User: What is the target, and where does the binder sit?

Model: It is an animal protein deglycase. The binder, an 82-residue minibinder with three helices, lies against a site formed by target helices, strands and loops. All structures and outcomes here come from computation, not from experiment.

User: The target sequence is: MAGKKALVILAKGAEEMETVIPTDVMRRAGIKVIVAGLTGKDPVQCSRDVLICPDASLDEARSQGPYDVVVLPGGNLGAQNLSESSAVKEVLKEQDARKGLIAAICAGPTALTVHGIGIGKNLTTHPLAKDKIVNGAMWGK

The starting binder is: SYYFSFEEFISLSSILLAIAYMLLDKSPEENKEELEELIEEMEDFIVEVEENGSDDIDYDEALDYMEDLMERAIQVFLRDDN

Predicted starting complex, target first:
Amino acid sequence: MAGKKALVILAKGAEEMETVIPTDVMRRAGIKVIVAGLTGKDPVQCSRDVLICPDASLDEARSQGPYDVVVLPGGNLGAQNLSESSAVKEVLKEQDARKGLIAAICAGPTALTVHGIGIGKNLTTHPLAKDKIVNGAMWGK
Amino acid sequence: SYYFSFEEFISLSSILLAIAYMLLDKSPEENKEELEELIEEMEDFIVEVEENGSDDIDYDEALDYMEDLMERAIQVFLRDDN
């Protein structure tokens, strides 16, 4: 099962567990996970003041694609920072265009709405998860 | 529950379910039925928690159960027939 890759985009104010738990679970599954810092490789102050060191900057991580899944952690400030980023907009548009999976969590769906990412055809989920994904951007079945 | 609220349980469980659907999409056909069964268990449990959500639910234990289901899904995904 080589070649599975995931991108986790980490912004200031991100929710720590929504960053770390997906990363841990995916790495246990043998998926190559890159935790990419939105503004660079410096440690990121998360919503409960945990400092998380990204694996790479988002710019570096984009050159290492494509990714089977892109994860947008929640956290009110984190989601706002993701929503304001043109780089995130480009990443999400590229992922949606290749029909890749996007997993947006809690306030993460706000970034999908701001960047105008429509319904991902490769996105679907359990109804409970839909309450956390704006504009029906859901990962596929 | 002393770490997790209902909203945190739903959020984290939605992440785990999304990952499980990715594993299903990428798995060989012979493993898909077993993964689908695990995903159904995850979905049914989330629904059960939502329908029975009260101050008495221990969301830490509920999330532990979701993580156990996820671990089983990972093992099915990593199963390698020599």

In the binder's first helix, Ser14 touches target Ala129 and Lys26 touches target Lys4. Should I expect S14T+K26I to boost binding?

Model: Yes, a large boost is likely, and this variant becomes the current lead. Ile26 hydrogen-bonds to target Lys4 through the backbone and contacts Asp68, while Thr14 grazes Cys106. The binder repositions, losing its salt bridge to target Arg48 but bringing its Ile15 against Met17 and Ile21. Removing a positive charge beside Lys4 may help, though neither swap is isolated.

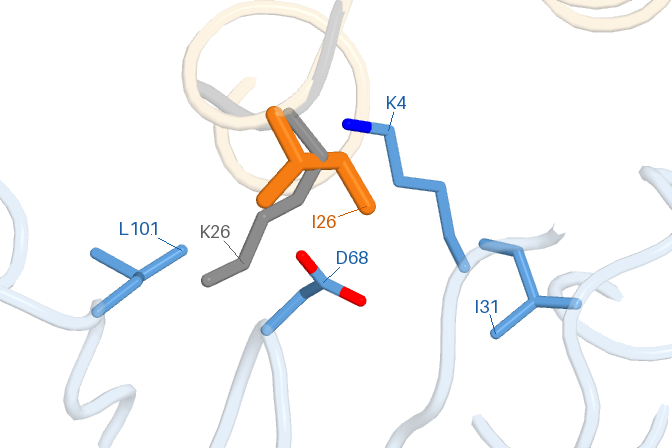
K26I near target Lys4, Ile31, Asp68 and Leu101, with the old side chain gray, the new one orange and target residues blue. Here and below, any dashes link polar atoms that lie close in one sampled model; a bond that most other predictions lack is treated as absent in the text.

User: Binder Leu17, Glu43 and Asp80 now have no stable target contacts. Is the L17W+E43W+D80M variant predicted to be the better binder?

Model: No, predicted worse. Trp17 reaches target Val134 and Trp43 reaches Ala129, while Met80 stays free. The binder moves and its Met22 loses target Ile105, so the bulky rings may disturb the central fit.

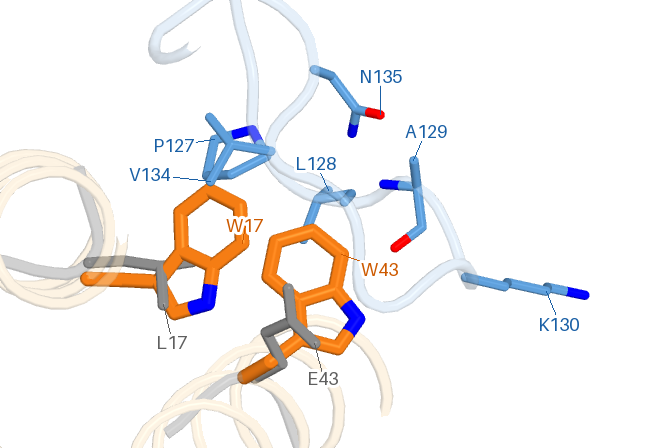
E43W and L17W near target Leu128, Ala129 and Val134.

User: Binder Met22 nestles among target Val71, Leu101, Ala103 and Ile105. Binder Leu23 brushes Ala29 and Ile31, which Phe77 also contacts. Assess whether M22Y+L23Q+F77L is likely to gain or lose affinity.

Model: Likely to lose a great deal. No reliable bound arrangement emerges, so new contacts cannot be described. Tyrosine may be too large and polar for that hydrophobic pocket, but the other swaps could also contribute.

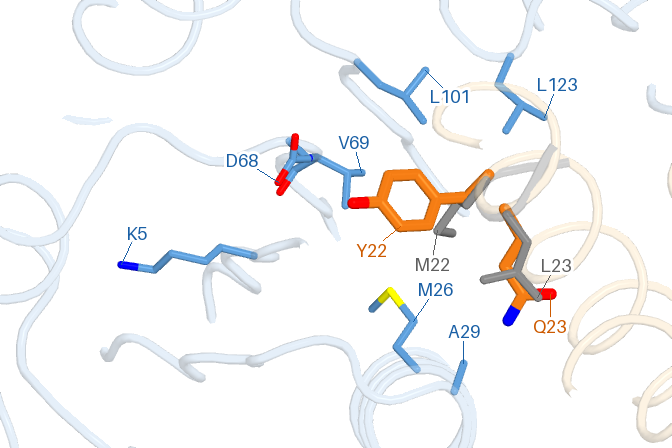
M22Y and L23Q near target Met26, Ala29, Val69 and Leu101.

User: Binder Ile46, in the second helix, has no lasting contact. Ile74, in the third, spans target Val25, Arg28 and Ala29. Should I expect I46P+I74L to boost binding?

Model: No, expect a steep decline. Leu74 loses Arg28, and binder Ile26 loses target Asp68. Pro46 makes no contact, but proline lacks the backbone hydrogen a helix needs, so it may distort the scaffold.

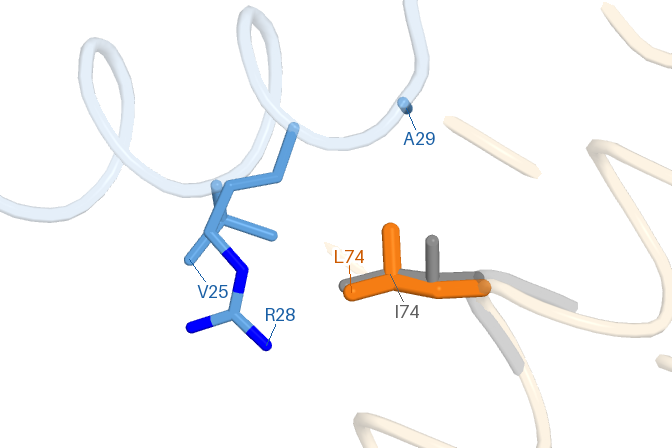
I74L beside target Val25, Arg28 and Ala29.

User: Binder Tyr21 and Glu30 have no steady partners, and Leu78 touches target Ala29. Is Y21R+E30R+L78K predicted to bind better?

Model: Yes, predicted better, and it becomes the current lead. Lys78 keeps Ala29, presumably through its hydrocarbon stem, and neither arginine finds a partner. The contacts don't explain the gain, though added positive charge on this acidic binder might.

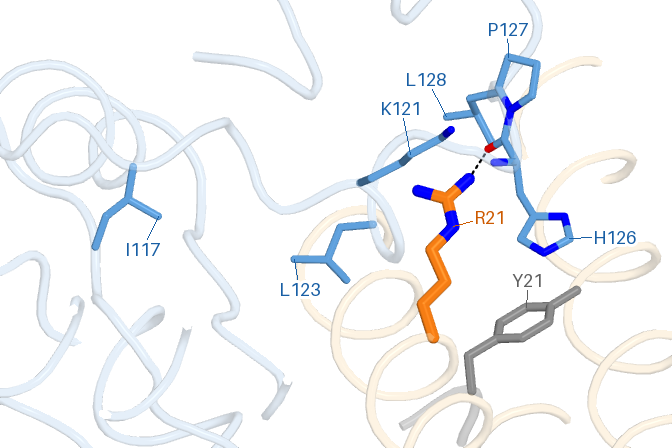
Y21R near target Leu123, His126 and Leu128.

User: Binder Leu12 rests against target Met17, and Glu43 is still free. Assess whether L12M+E43H is likely to gain or lose affinity.

Model: Likely neither; affinity probably holds, and the current lead stays. Met12 only skims Met17, while His43 meets target Val114. These small changes may offset each other or simply matter little.

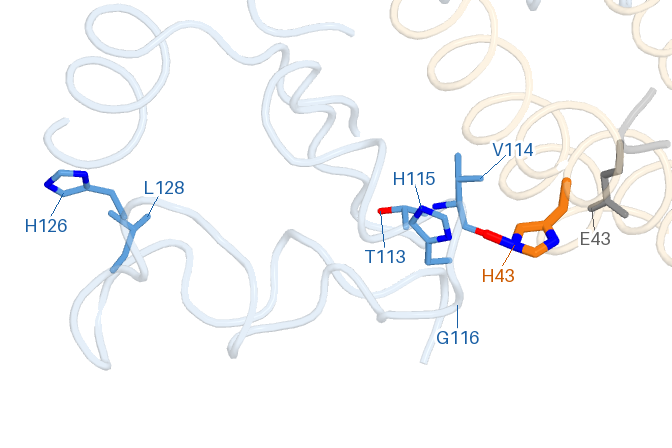
E43H near target Val114, His126 and Leu128.

User: Binder Met22 now contacts target Val69, Val71, Leu101 and Ala103, and Ile74 still covers Val25, Arg28 and Ala29. Should I expect M22F+I74M to boost binding?

Model: No, expect a sharp decline. Phe22 touches Met26 and Leu101 but misses both valines and Ala103, and Met74 keeps only Val25. Both hydrophobic anchors seem to fit less well, so shape probably matters as much as greasiness.

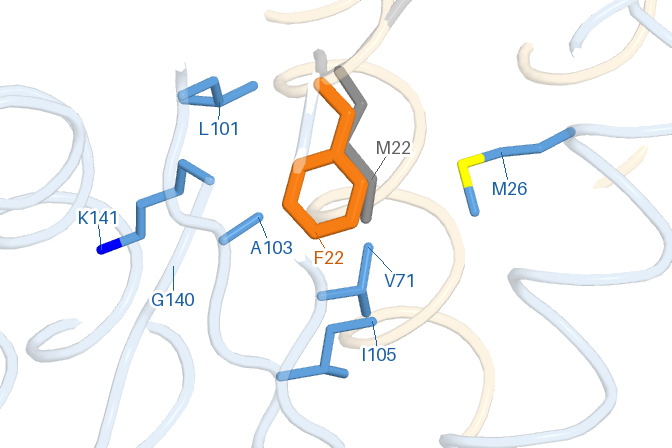
M22F near target Met26, Val71, Leu101 and Ala103.

User: Binder Ile19 meets target Ile21, Pro22 and Val25, Glu50 meets Trp139, and Phe77 meets Ala29 and Ile31. Is I19L+E50D+F77H predicted to bind better?

Model: No, predicted much worse. Leu19 keeps the same partners, but the shorter Asp50 loses Trp139 and His77 loses Ile31. A smaller, more polar ring plausibly covers that hydrophobic patch poorly, though the blame cannot be divided.

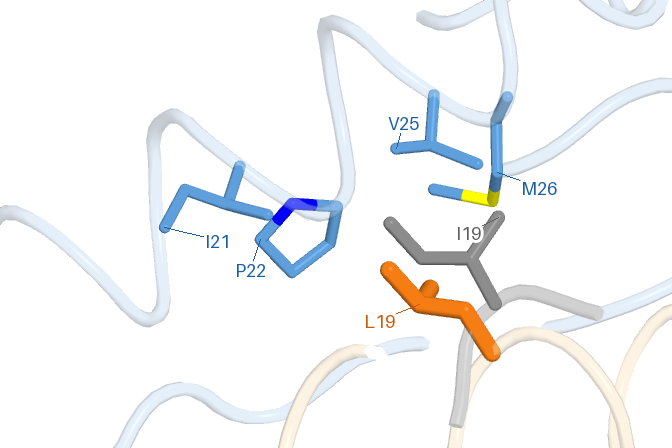
I19L beside target Ile21, Pro22, Val25 and Met26.

User: Binder Thr14 grazes target Met138, Arg21 has no partner, and Ile74 lies across Val25, Arg28 and Ala29. Assess whether T14I+R21S+I74Q is likely to gain or lose affinity.

Model: Likely to lose heavily. Ile14 and Ser21 make no lasting contact. Gln74 hydrogen-bonds to the backbone of Val25 and retains Ala29, but loses Arg28. That bond may not repay the cost of burying a polar group.

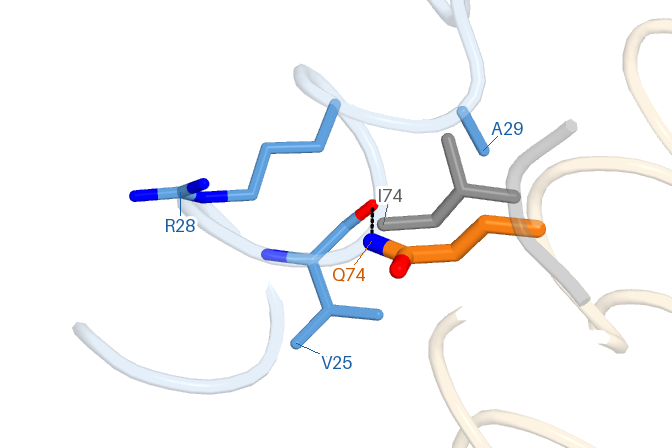
I74Q beside target Val25, Arg28 and Ala29.

User: Binder Leu12 touches target Met17, Asp25 touches Leu101, and Glu40 has no partner. Should I expect L12I+D25E+E40R to boost binding?

Model: Yes, a boost is likely, making this the current lead. Glu25 reaches target Ile119 as well as Leu101, Ile12 lightly touches Met17 and Ile21, and binder Ile15 gains Ala107. Arg40 stays free. Glutamate's extra carbon may improve packing while letting its charge reach water.

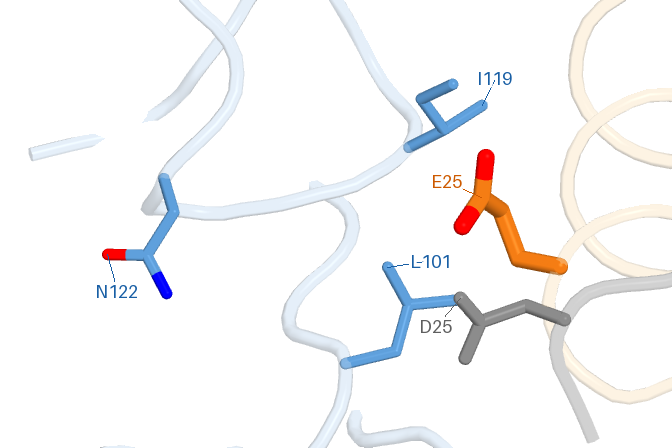
D25E near target Leu101, Ile119 and Asn122.

User: Binder Glu43 is free, and Phe77 contacts target Met1, Ala29 and Ile31. Binder Lys78 touches Ala29 and hydrogen-bonds to Arg28's backbone. Is E43H+F77Y+K78Y predicted to bind better?

Model: No, predicted far worse. His43 hydrogen-bonds to target His126, but Tyr77 loses Met1 and Tyr78 loses the bond to Arg28. The binder moves, breaking its backbone bond to Lys4. Since E43H appears in an earlier neutral variant, the tyrosines are the likelier cause.

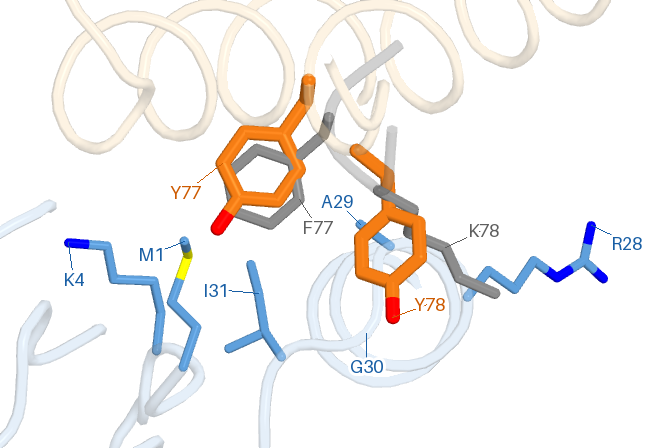
F77Y and K78Y near target Met1, Arg28, Ala29 and Ile31.

User: Binder Ile10 has no steady contact, Ile19 meets target Ile21, Pro22 and Val25, and Met22 meets Leu101 and Ala103. Assess whether I10L+I19T+M22I is likely to gain or lose affinity.

Model: Likely to gain, and it becomes the current lead. Ile22 contacts Val69 and Ala103, Thr19 keeps Pro22 and Val25, and Leu10 stays free. Compact side chains that branch near the backbone may seat the first helix better, although no swap is isolated.

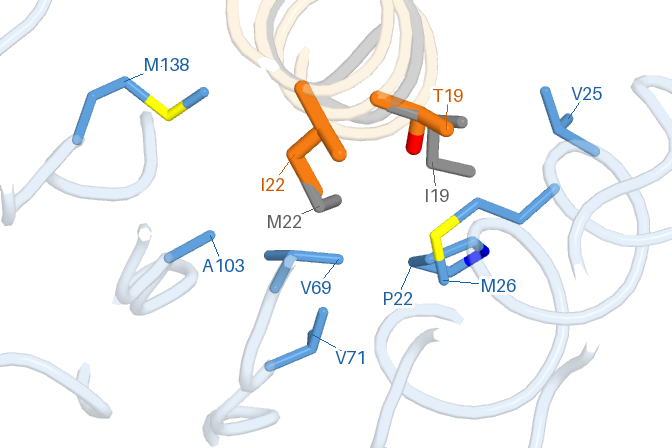
M22I and I19T near target Pro22, Val25, Val69 and Ala103.

User: Binder Val47 touches target Leu128, while Arg21 and Asp60 have no partners. Should I expect R21Y+V47E+D60Q to boost binding?

Model: No, expect no change. Tyr21 gains target His126, Glu47 loses Leu128, and Gln60 makes no contact. One peripheral contact may simply replace another, and the current lead stays.

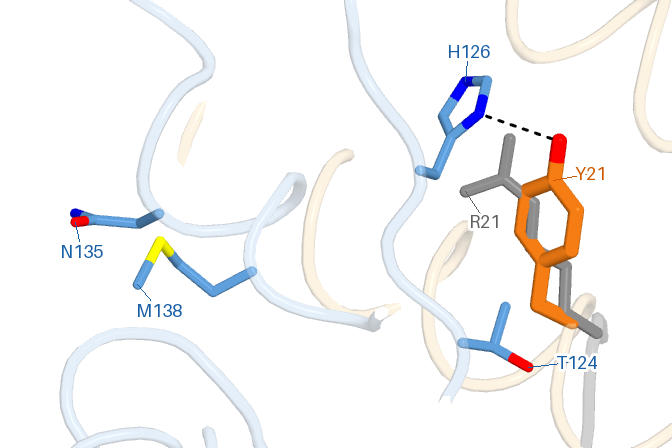
R21Y near target Thr124, His126, Asn135 and Met138.

User: Binder Phe45 has no lasting contact, and Glu67 brushes target Arg28. Is F45Y+E67L predicted to bind better?

Model: No, predicted comparable. Neither new residue holds a contact, and binder Glu71 loses its salt bridge to Arg28, which suggests that this charge pair is dispensable.

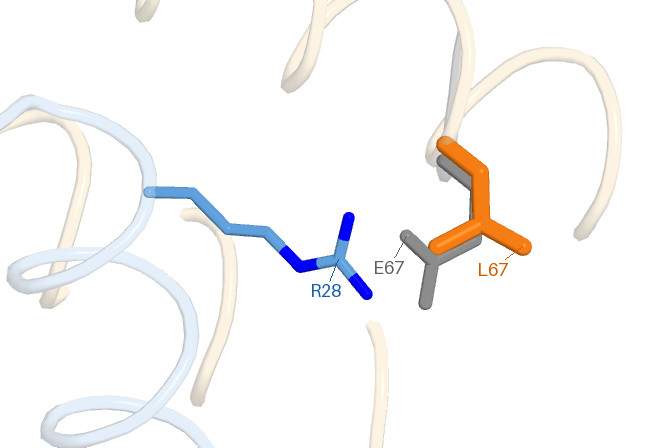
E67L near target Arg28.

User: Binder Thr14 is now free, Met70 touches target Val25, and Ile74 spans Val25, Arg28 and Ala29. Assess whether T14F+M70F+I74L is likely to gain or lose affinity.

Model: Likely to lose substantially. Phe14 reaches target Ala129 and Lys132, and Phe70 keeps Val25. However, Leu74 loses Val25 and binder Thr19 loses Pro22. The rings may displace the helices, and leucine again covers less of this patch than isoleucine.

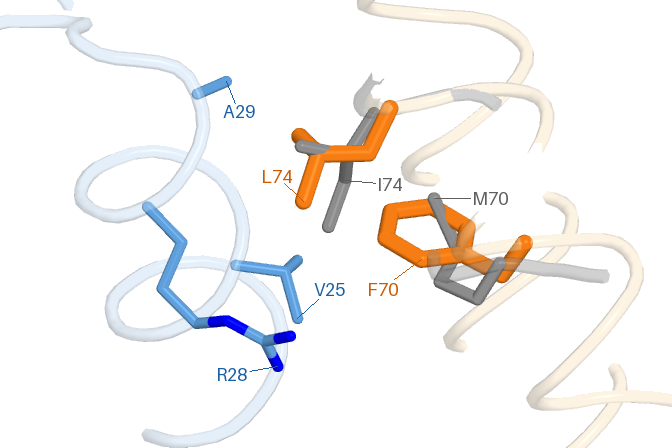
I74L and M70F beside target Val25, Arg28 and Ala29.

User: Binder Glu71 forms a salt bridge with target Arg28, Phe77 covers Ala29 and Ile31, and Lys78 touches Ala29. Should I expect E71M+F77W+K78M to boost binding?

Model: No, expect a decline. Met71 only skims Arg28, Trp77 adds target Lys4, and Met78 keeps Ala29. The salt bridge seems expendable in the E67L variant, so tryptophan's bulk or the loss of lysine may matter more.

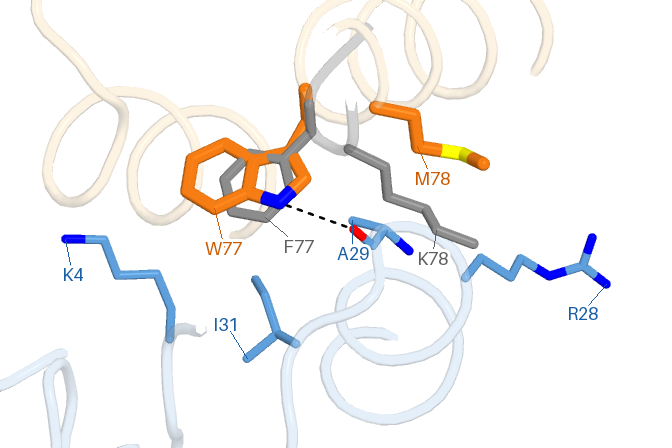
F77W and K78M near target Lys4, Arg28, Ala29 and Ile31.

User: Binder Glu25 touches target Leu101 and has a backbone hydrogen bond with Lys141, while Glu43 grazes Leu128. Is E25F+E43R predicted to bind better?

Model: No, predicted comparable. Phe25 keeps Leu101 without the hydrogen bond, and Arg43 has no partner. The ring's hydrophobic surface may make up for the lost bond.

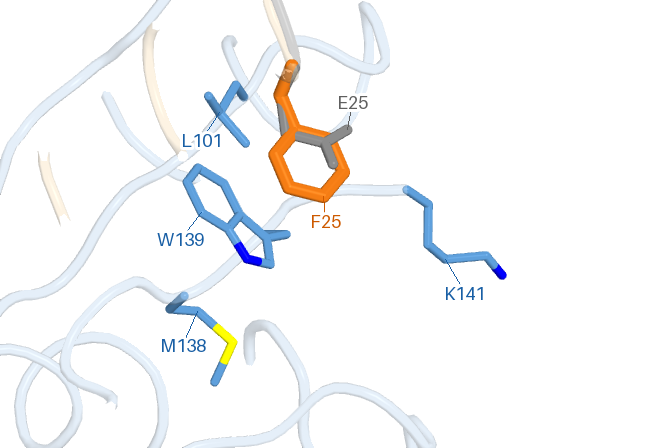
E25F near target Leu101, Met138, Trp139 and Lys141.

User: Binder Ser11 brushes target Met17, and Leu23 rests against Ala29. Assess whether S11T+L23I is likely to gain or lose affinity.

Model: Likely neither; affinity probably holds. Thr11 meets Met17 more firmly, while Ile23 only skims Val25, Ala29 and Ile31. These conservative swaps seem to redistribute packing without improving it.

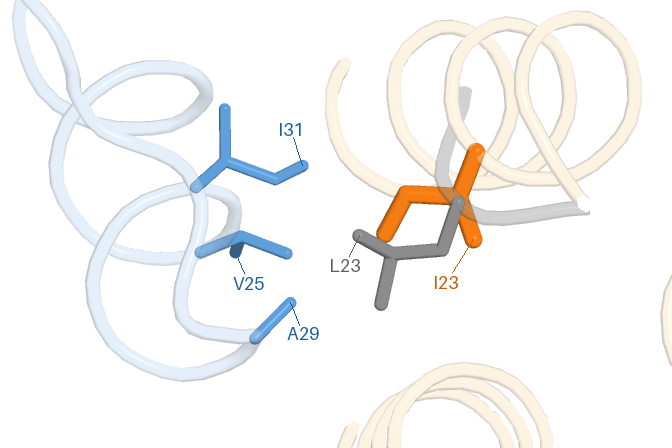
L23I beside target Val25, Ala29 and Ile31.

User: Which design is best overall?

Model: The current lead, carrying I10L+L12I+S14T+I19T+Y21R+M22I+D25E+K26I+E30R+E40R+L78K. It is predicted to bind far better than the start, with a confidently modelled interface.

Its sequence is: SYYFSFEEFLSISTILLATARILLEISPERNKEELEELIREMEDFIVEVEENGSDDIDYDEALDYMEDLMERAIQVFKRDDN

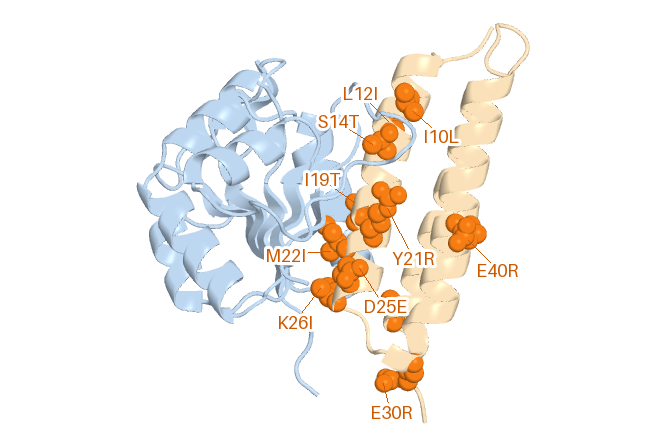
The final complex, with the target pale blue, the binder pale orange and side chains that differ from the start as orange spheres.

User: What does this target want from a binder?

Model: The predictions favor closely fitted, mostly hydrophobic side chains on the first and third helices. Binder Ile12, Ile15 and the small Thr19 follow the target helix from Met17 to Val25. Position 22 suits a compact aliphatic residue against target Val69 and Ala103, and Ile26 sits at Lys4 and Asp68 with a backbone hydrogen bond.

On the third helix, they favor Ile74 across target Val25, Arg28 and Ala29, and Phe77 over Ala29 and Ile31, flanked by Met70 and Lys78. Binder Ile46 and Val47 add contact with target Leu128, while positions 21, 25 and 43 tolerate varied chemistry.

They disfavor aromatic rings at 22, proline in the second helix, and every tested replacement of Ile74 or Phe77. Because the swaps come in groups, these preferences are inferences, but extra contacts at the edge do not appear to compensate for a poorer central fit.